Nanobody variants against the THUMP domain of tRNA sulfurtransferase

The target was the THUMP domain of tRNA sulfurtransferase from Pseudomonas aeruginosa.

Target sequence: REMIERLTCTPGIGHFLEVHEYPLGDFDDILAKCKAHFGDQLAGKTFAVRCKRAGKHAFTSMEVERYVGSGLRRECGAAGIDLKQPEVEVRMEIRLDRLFVIHRQ

Starting nanobody, numbered sequentially rather than by an antibody scheme: EVQLVESGGGLVQPGGSLRLSCAASGFSFRGNIMSWVRQAPGKGLEWIGVIGIFGNTYYNPSLKSLVTISRDNSKNTLYLQMNSLRAEDTATYYCARGRLYSYPSDLRGLDIWGQGTTVTVSS

The two are predicted to dock like this:
Amino acid sequence: REMIERLTCTPGIGHFLEVHEYPLGDFDDILAKCKAHFGDQLAGKTFAVRCKRAGKHAFTSMEVERYVGSGLRRECGAAGIDLKQPEVEVRMEIRLDRLFVIHRQ
Amino acid sequence: EVQLVESGGGLVQPGGSLRLSCAASGFSFRGNIMSWVRQAPGKGLEWIGVIGIFGNTYYNPSLKSLVTISRDNSKNTLYLQMNSLRAEDTATYYCARGRLYSYPSDLRGLDIWGQGTTVTVSS
């Protein structure tokens, strides 16, 4: 399910963020959304998954990062995970019952 | 179709043990948290515990010493091991799937329920 797509200008950086909003699904749904937005960028690259979370949830941000990171590494031909200096940052926010996948253009 | 089917209930003597199973279909079992809940005759629902995506478990403190929850993602099956059963453990036992945007002990966050399996502890 596709939702409202937004372009935002981040002050001081000089580039735009693209935000895709979805209903929050299960962990495999979160992984599928991340694959759709980032999968092509990951081949041969290092990456890190960054999840910010707000609200009452049955999981932690680290559990999302671990599950999604493992799935992307397995399925997208990535060089590996680098938490400090990744070549690609896979960003998301989970607020209440919504998932926001954040892509830098 | 999304479905949870419990099995393994029956008559057991006090002090006995029993393992309940819950077969899941129609959704990503491994991508969801799962809970057990019970209801003794004439009583309200009592949350037993939850198992997370990576196998971490959290239990109702009053039942913690009596139960163990496990999952087998390759078989899409949730388990409840019960030991040292007492007459007061007589109940219908339900497995349930939790919404990820609720605390696991919040019964209002359980969106898919099985029909339950009945355990009777009696001599």
């Amino acid at each position: 399910r596709e939702m409202i797509e937004r372009l935002t200008c981040t002050p001081g950086i000089g580039h735009f963020l693209e935000v895709h909003e979805y209903p929050l699904g299960d962990f495999d749904d979160i992984l599928a959304k991340c694959k759709a937005h980032f999968g092509d960028q990951l081949a041969g690259k290092t990456f890190a998954v960054r999840c910010k979370r707000a609200g009452k949830h049955a999981f932690t941000s680290m559990e999302v990062e671990r599950y999604v990171g493992s799935g992307l590494r397995r399925e997208c031909g990535a060089a590996g995970i680098d938490l400090k200096q990744p070549e690609v940052e896979v960003r998301m926010e989970i607020r209440l019952d919504r998932l926001f996948v954040i892509h830098r253009q | 179709e999304v479905q949870l089917v419990e099995s393994g209930g029956g008559l057991v003597q006090p002090g006995g043990s029993l393992r309940l199973s819950c077969a899941a279909s129609g959704f990503s079992f491994r991508g969801n948290i799962m809970s057990w809940v019970r209801q003794a005759p004439g009583k309200g629902l009592e949350w037993i515990g939850v198992i997370g995506i990576f196998g971490n478990t959290y239990y109702n403190p009053s039942l913690k010493s009596l139960v163990t929850i496990s999952r087998d993602n390759s078989k899409n099956t949730l388990y409840l091991q019960m030991n040292s059963l007492r007459a007061e453990d007589t109940a219908t036992y339900y497995c349930a799937r939790g919404r990820l945007y609720s605390y696991p002990s919040d019964l209002r966050g359980l969106d898919i329920w099985g029909q339950g399996t009945t355990v009777t502890v009696s001599s």

All structures and outcomes here were computed, not measured, and real binding may differ.

The first candidate carried G31L in CDR1, where the glycine made a backbone hydrogen bond to target F27. Once G31L was introduced, the nanobody was predicted to bind far more weakly and could not be placed reliably on the target. So close a backbone approach probably left no room for leucine. The starting sequence remained the working design.

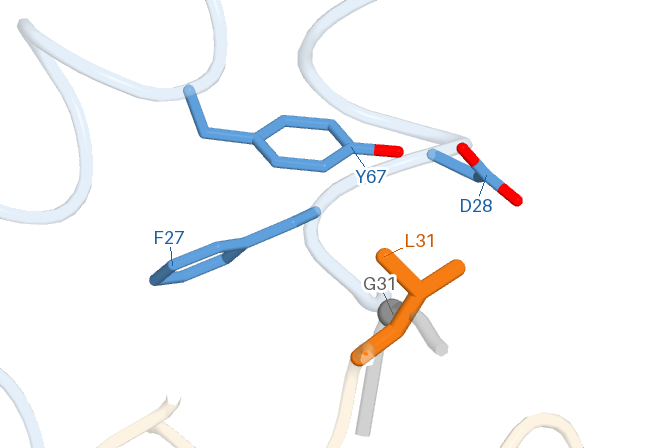
G31L with target F27, D28 and Y67, showing the old residue in gray, the new one in orange and target residues in blue. Here and below, any dashes link polar atoms that lie close in one sampled model; the text goes by what most predictions agree on, which may be fewer bonds.

N56R changed a CDR2 asparagine that only grazed target E63. The mutation was predicted to be roughly neutral for affinity and was not kept. Arginine found no lasting partner, suggesting that a nearby acid was not enough to secure a salt bridge.

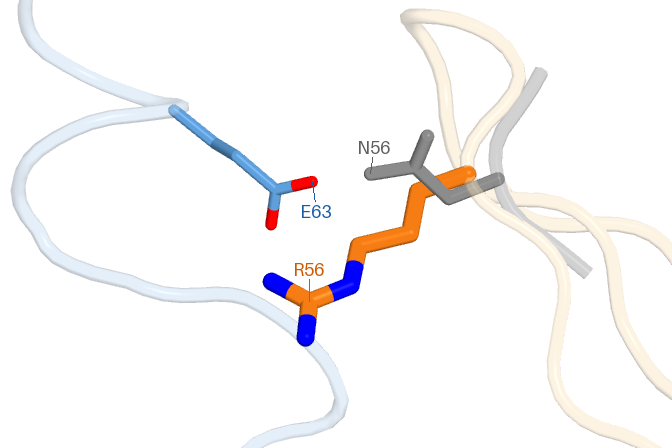
N56R with target E63.

F54E and Y101L together replaced two aromatics: F54 in CDR2 lay against target helix residues E63, R66 and Y67, and Y101 in CDR3 against target D97. In this variant, modelled recognition was poorer than in the working design. No dependable pose emerged. Glutamate may have been repelled by E63, but neither mutation was tested alone.

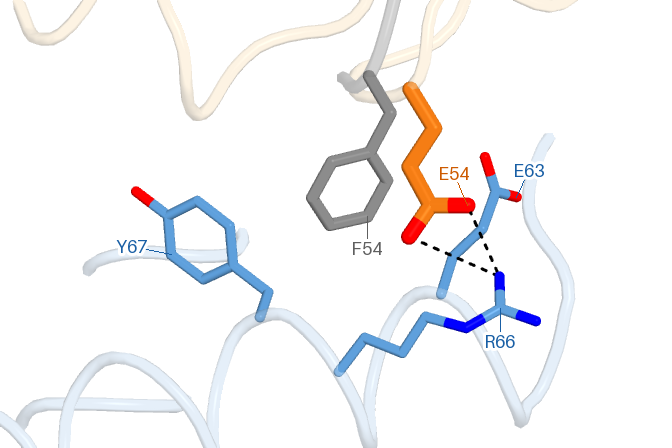
F54E with target E63, R66 and Y67.

L100N altered a CDR3 leucine that nestled against target D26, F27 and F59 and shared a backbone hydrogen bond with target A58. When it was tried, predicted binding dropped sharply. The pose became uncertain, plausibly because a polar amide was a poor partner for two phenylalanine rings.

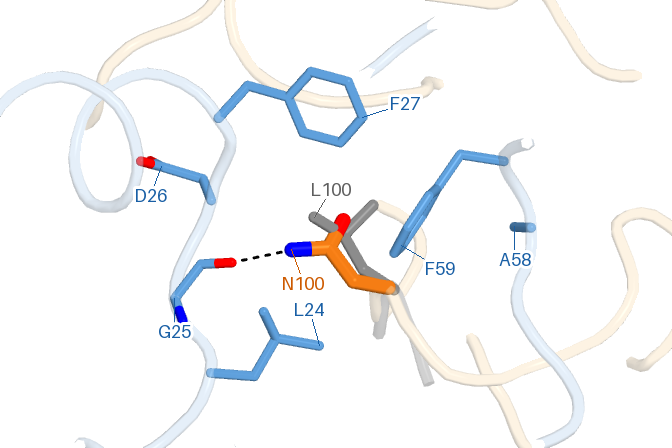
L100N with target L24, G25, D26, F27, A58 and F59.

G98L added a side chain at a CDR3 position with no stable target contact. With it, the nanobody became a much tighter binder in the model. L98 rested on target A58, while binder L100 gained contact with target L24, and binder Y101 with target K56 and H57. The leucine probably filled a gap and steadied the loop. This candidate became the working design.

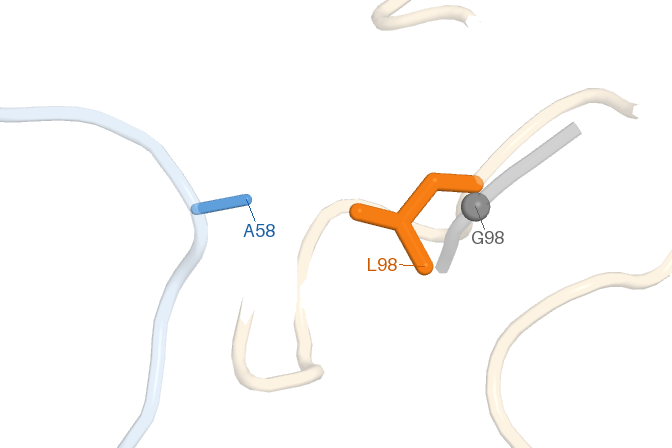
G98L with target A58.

S102L replaced a CDR3 serine whose backbone hydrogen-bonded to those of target K56 and A58. The prediction classed it as affinity-reducing. Leucine merely brushed target K56, H57 and A58, and binder Y101 lost K56 and H57. The extra bulk may have pushed the two backbones apart.

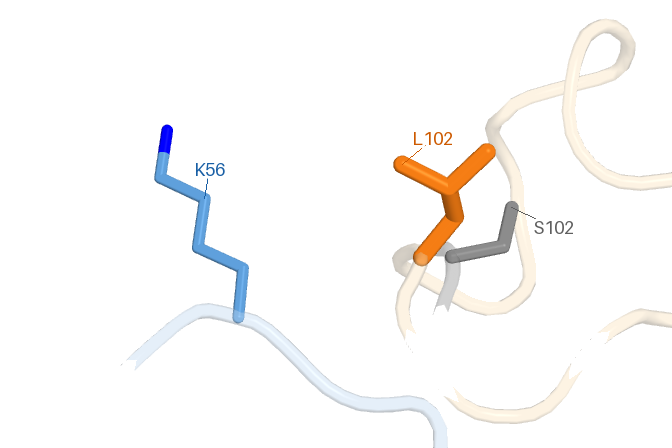
S102L with target K56.

S28K and Y101K came next. S28 in CDR1 hydrogen-bonded to target D28, and Y101 touched target K56, H57, L96 and D97. In this variant, computed recognition was far poorer than in the working design. K28 formed a salt bridge with D28, and K101 touched target L24 and D97, but binder G31 and N32 lost their hydrogen bonds to target F27 and D26. The new charge pair apparently could not offset the wider disturbance.

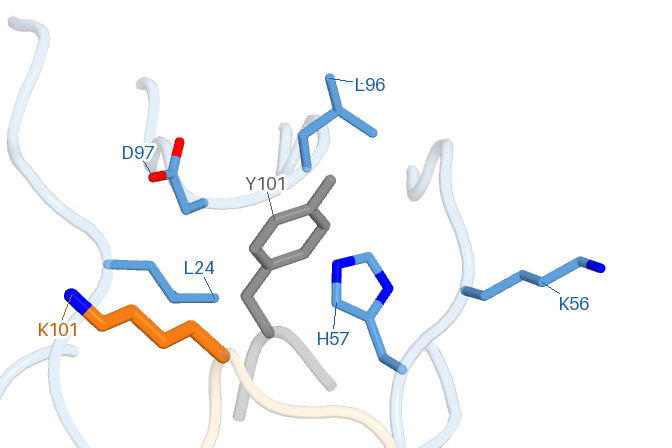
Y101K with target L24, K56, H57, L96 and D97.

I53L and L100I exchanged two residues for their isomers. I53 in CDR2 sat on target F27 and Y67, and L100 on target L24, D26, F27 and F59. When the pair was tried, modelled binding fell steeply. No reliable complex was obtained, which hinted that side-chain branching mattered around F27.

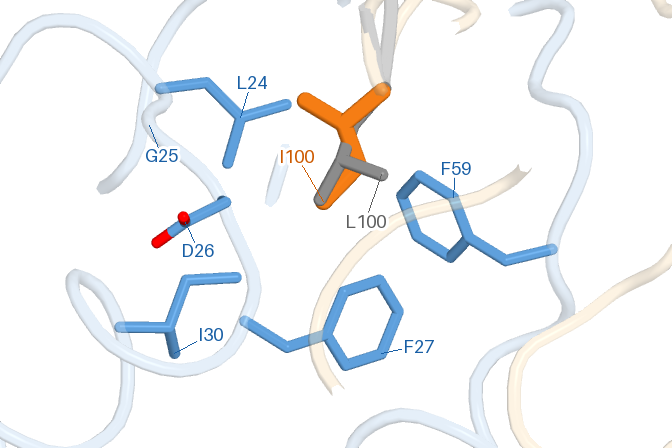
L100I with target L24, G25, D26, F27, I30 and F59.

G31F was combined with N56R, changing the glycine bonded to target F27 and the asparagine beside target E63. With both introduced, the nanobody was expected to be a far weaker binder. Its placement was unresolved. Since N56R alone had been about neutral, crowding by the new ring was the likelier cause.

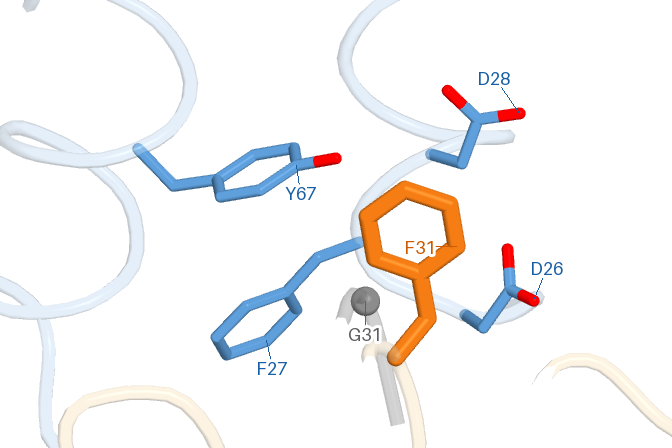
G31F with target D26, F27, D28 and Y67.

R30S and Y101I replaced a CDR1 arginine near the like-charged target R74 and the tyrosine spanning target K56, H57, L96 and D97. The pair was predicted to be strongly affinity-reducing. S30 grazed target Y67, I101 kept only L96 and D97, and binder L100, S102 and P104 each lost a target contact. A loosened CDR3 may have outweighed any relief of repulsion, though either mutation could have contributed.

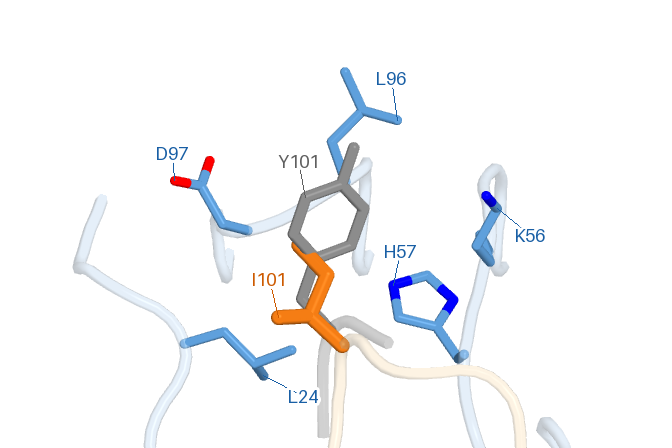
Y101I with target L24, K56, H57, L96 and D97.

I53M lengthened the side chain facing target F27 and Y67. In this variant, predicted recognition was much poorer than in the working design. Methionine still touched both rings, binder N56 gained a hydrogen bond to target E63, and binder L100 lost target L24. These small shifts did not explain so large a decline.

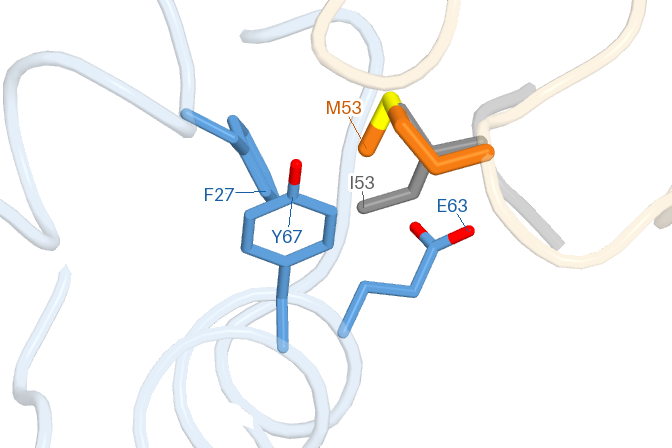
I53M with target F27, E63 and Y67.

N32H and Y101W enlarged the CDR1 asparagine bonded to target D26 and the tyrosine lying on target K56, H57, L96 and D97. When they were tried, computed binding dropped heavily. H32 touched D26 without the hydrogen bond, W101 lay on target L24 and D97, and binder G31 and L100 lost their backbone bonds to the target. One or both rings may have displaced the loops.

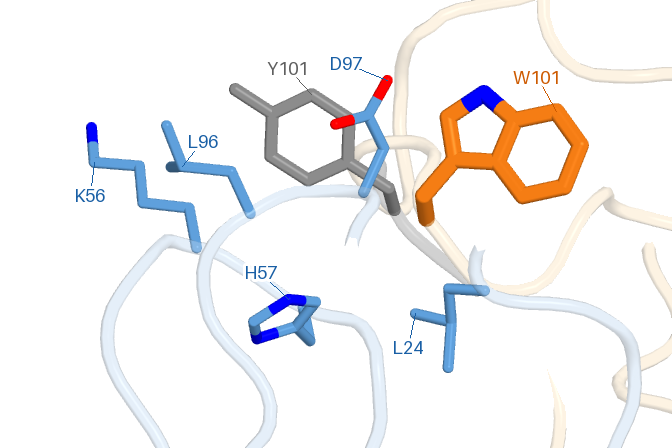
Y101W with target L24, K56, H57, L96 and D97.

L100I was then made alone, at the leucine contacting target L24, D26, F27, A58 and F59. Once it was introduced, the nanobody became a weaker binder in the model. Isoleucine kept the packing and added target G25, but the backbone bond to A58 disappeared, and binder Y101 left target K56 and H57. Branching next to the backbone probably shifted the loop. The decline was milder than with I53L present, implying that I53L had added harm.

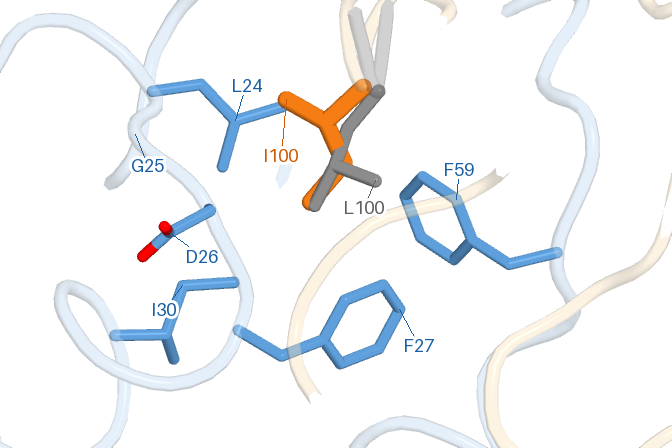
L100I with target L24, G25, D26, F27, I30 and F59.

G31H and I53T changed two residues that met target F27, the second also touching target Y67. The combination was predicted to reduce affinity greatly. It gave no trustworthy pose, consistent with crowding at binder position 31, although threonine's polarity could also have counted.

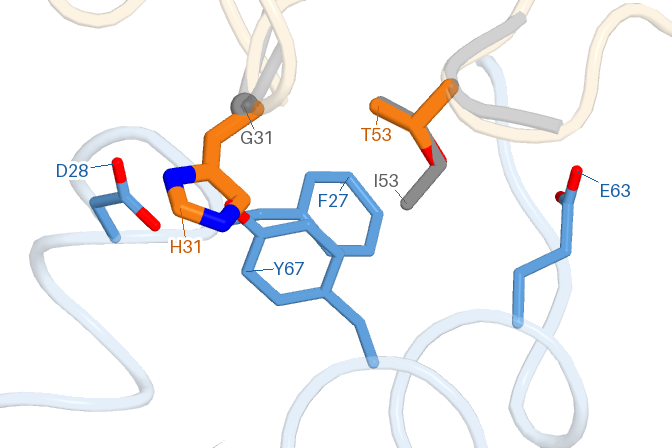
G31H and I53T laid onto the earlier design's pose, with target F27, D28, E63 and Y67.

I53V trimmed one carbon from the side chain against target F27 and Y67. In this variant, modelled recognition improved over the working design. Valine kept both contacts, and binder N56 hydrogen-bonded to target E63. That bond had also appeared with I53M, so the fit of a compact nonpolar group was the likelier explanation. I53V joined G98L in the working design.

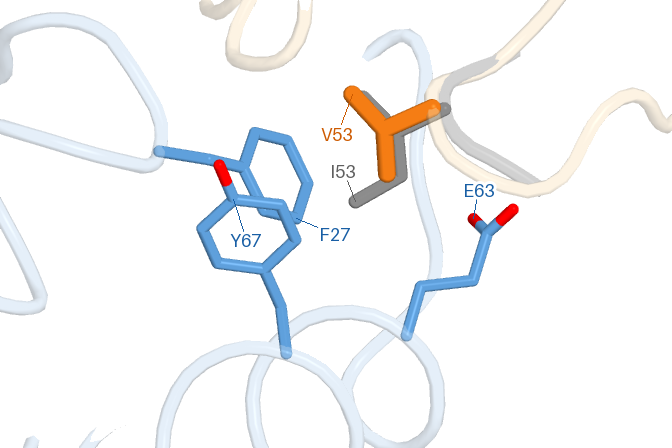
I53V with target F27, E63 and Y67.

G52T and Y103G changed a CDR2 glycine with no lasting target contact and a CDR3 tyrosine resting on target K56. When they were tried, predicted binding rose. T52 lay against target E63 and hydrogen-bonded to it, while G103 scarcely reached K56. Binder L100 gained target G25 but lost its backbone bond to target A58. The E63 contact may have outweighed the losses, but the mutations were never separated. Both entered the working design.

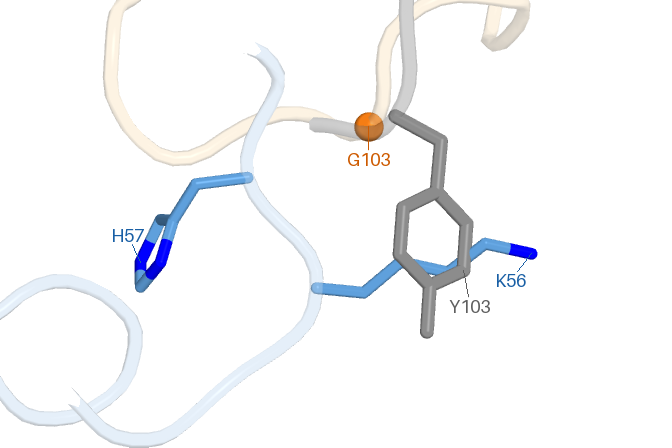
Y103G with target K56 and H57.

Y101H replaced the tyrosine, which by then rested on target D97 alone. With histidine introduced, predicted binding was neither appreciably tighter nor weaker. The contact persisted, so a smaller ring seemed sufficient. The working design kept tyrosine.

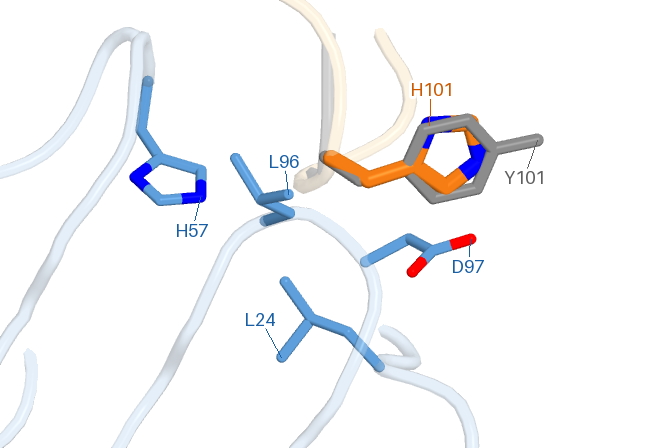
Y101H with target L24, H57, L96 and D97.

G31T and F54I altered the glycine bonded to target F27 and the ring lying on target E63, R66 and Y67. The model marked the pair as strongly affinity-reducing. T31 hydrogen-bonded to target D26 but lacked the F27 bond, binder S28 and N32 lost their hydrogen bonds, and I54 no longer reached R66. Contacts gained elsewhere, including a salt bridge from binder R30 to target D28, apparently did not compensate.

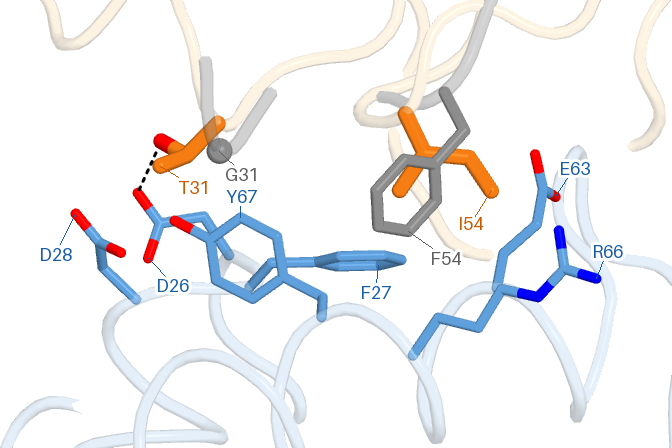
G31T and F54I with target D26, F27, D28, E63, R66 and Y67.

N56R was applied again, with the asparagine now hydrogen-bonded to target E63. Predicted binding held about steady. Arginine only skimmed target T60 and E63, while binder Y58 picked up target A58, suggesting that the lost bond was minor or was offset. The mutation was not carried forward.

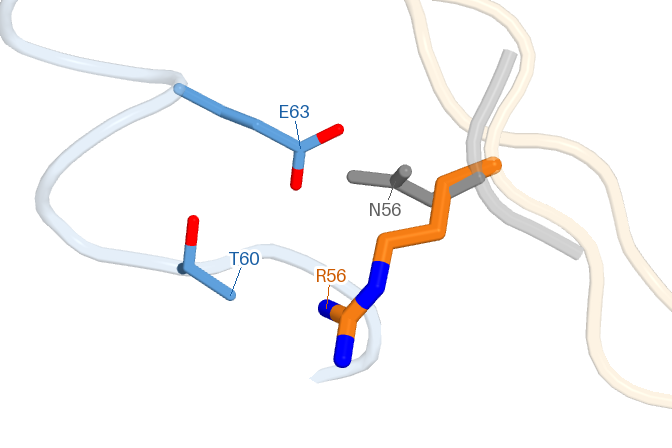
N56R with target T60 and E63.

The best design overall carried G52T, I53V, G98L and Y103G. It had a confidently modelled interface and was predicted to bind far better than the start.

Final sequence: EVQLVESGGGLVQPGGSLRLSCAASGFSFRGNIMSWVRQAPGKGLEWIGVITVFGNTYYNPSLKSLVTISRDNSKNTLYLQMNSLRAEDTATYYCARLRLYSGPSDLRGLDIWGQGTTVTVSS

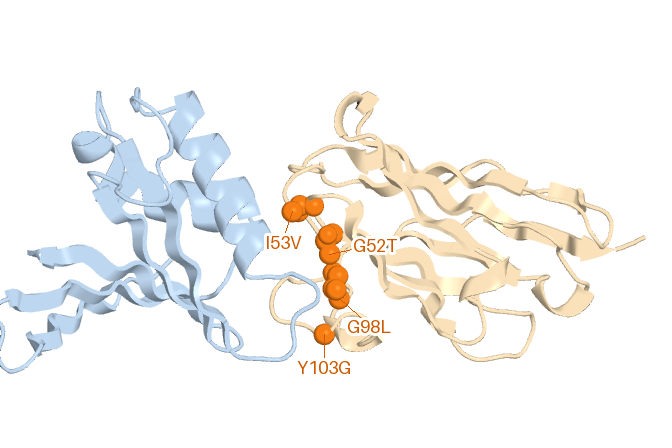
The final complex, with the target pale blue, the binder pale orange and side chains that differ from the start as orange spheres.

The predictions favored a close fit around target F27, with glycine at binder position 31, a compact valine at 53 and leucine at 100. Binder S28 and N32 supplied hydrogen bonds to target D28 and D26, while binder F54 laid its ring on the target helix. Leucine at binder position 98 gave the largest predicted gain, perhaps by supporting CDR3, and threonine at 52, facing target E63, was favored together with glycine at 103. Tyrosine and histidine served about equally at binder position 101, as did asparagine and arginine at 56.

The changes to the binder that the predictions disfavored were added bulk at 31 or 102, a longer side chain at 53, and asparagine or isoleucine at 100. Replacing F54, or putting an aliphatic residue, lysine or tryptophan at 101, also fared poorly, though these were tested only alongside a second mutation.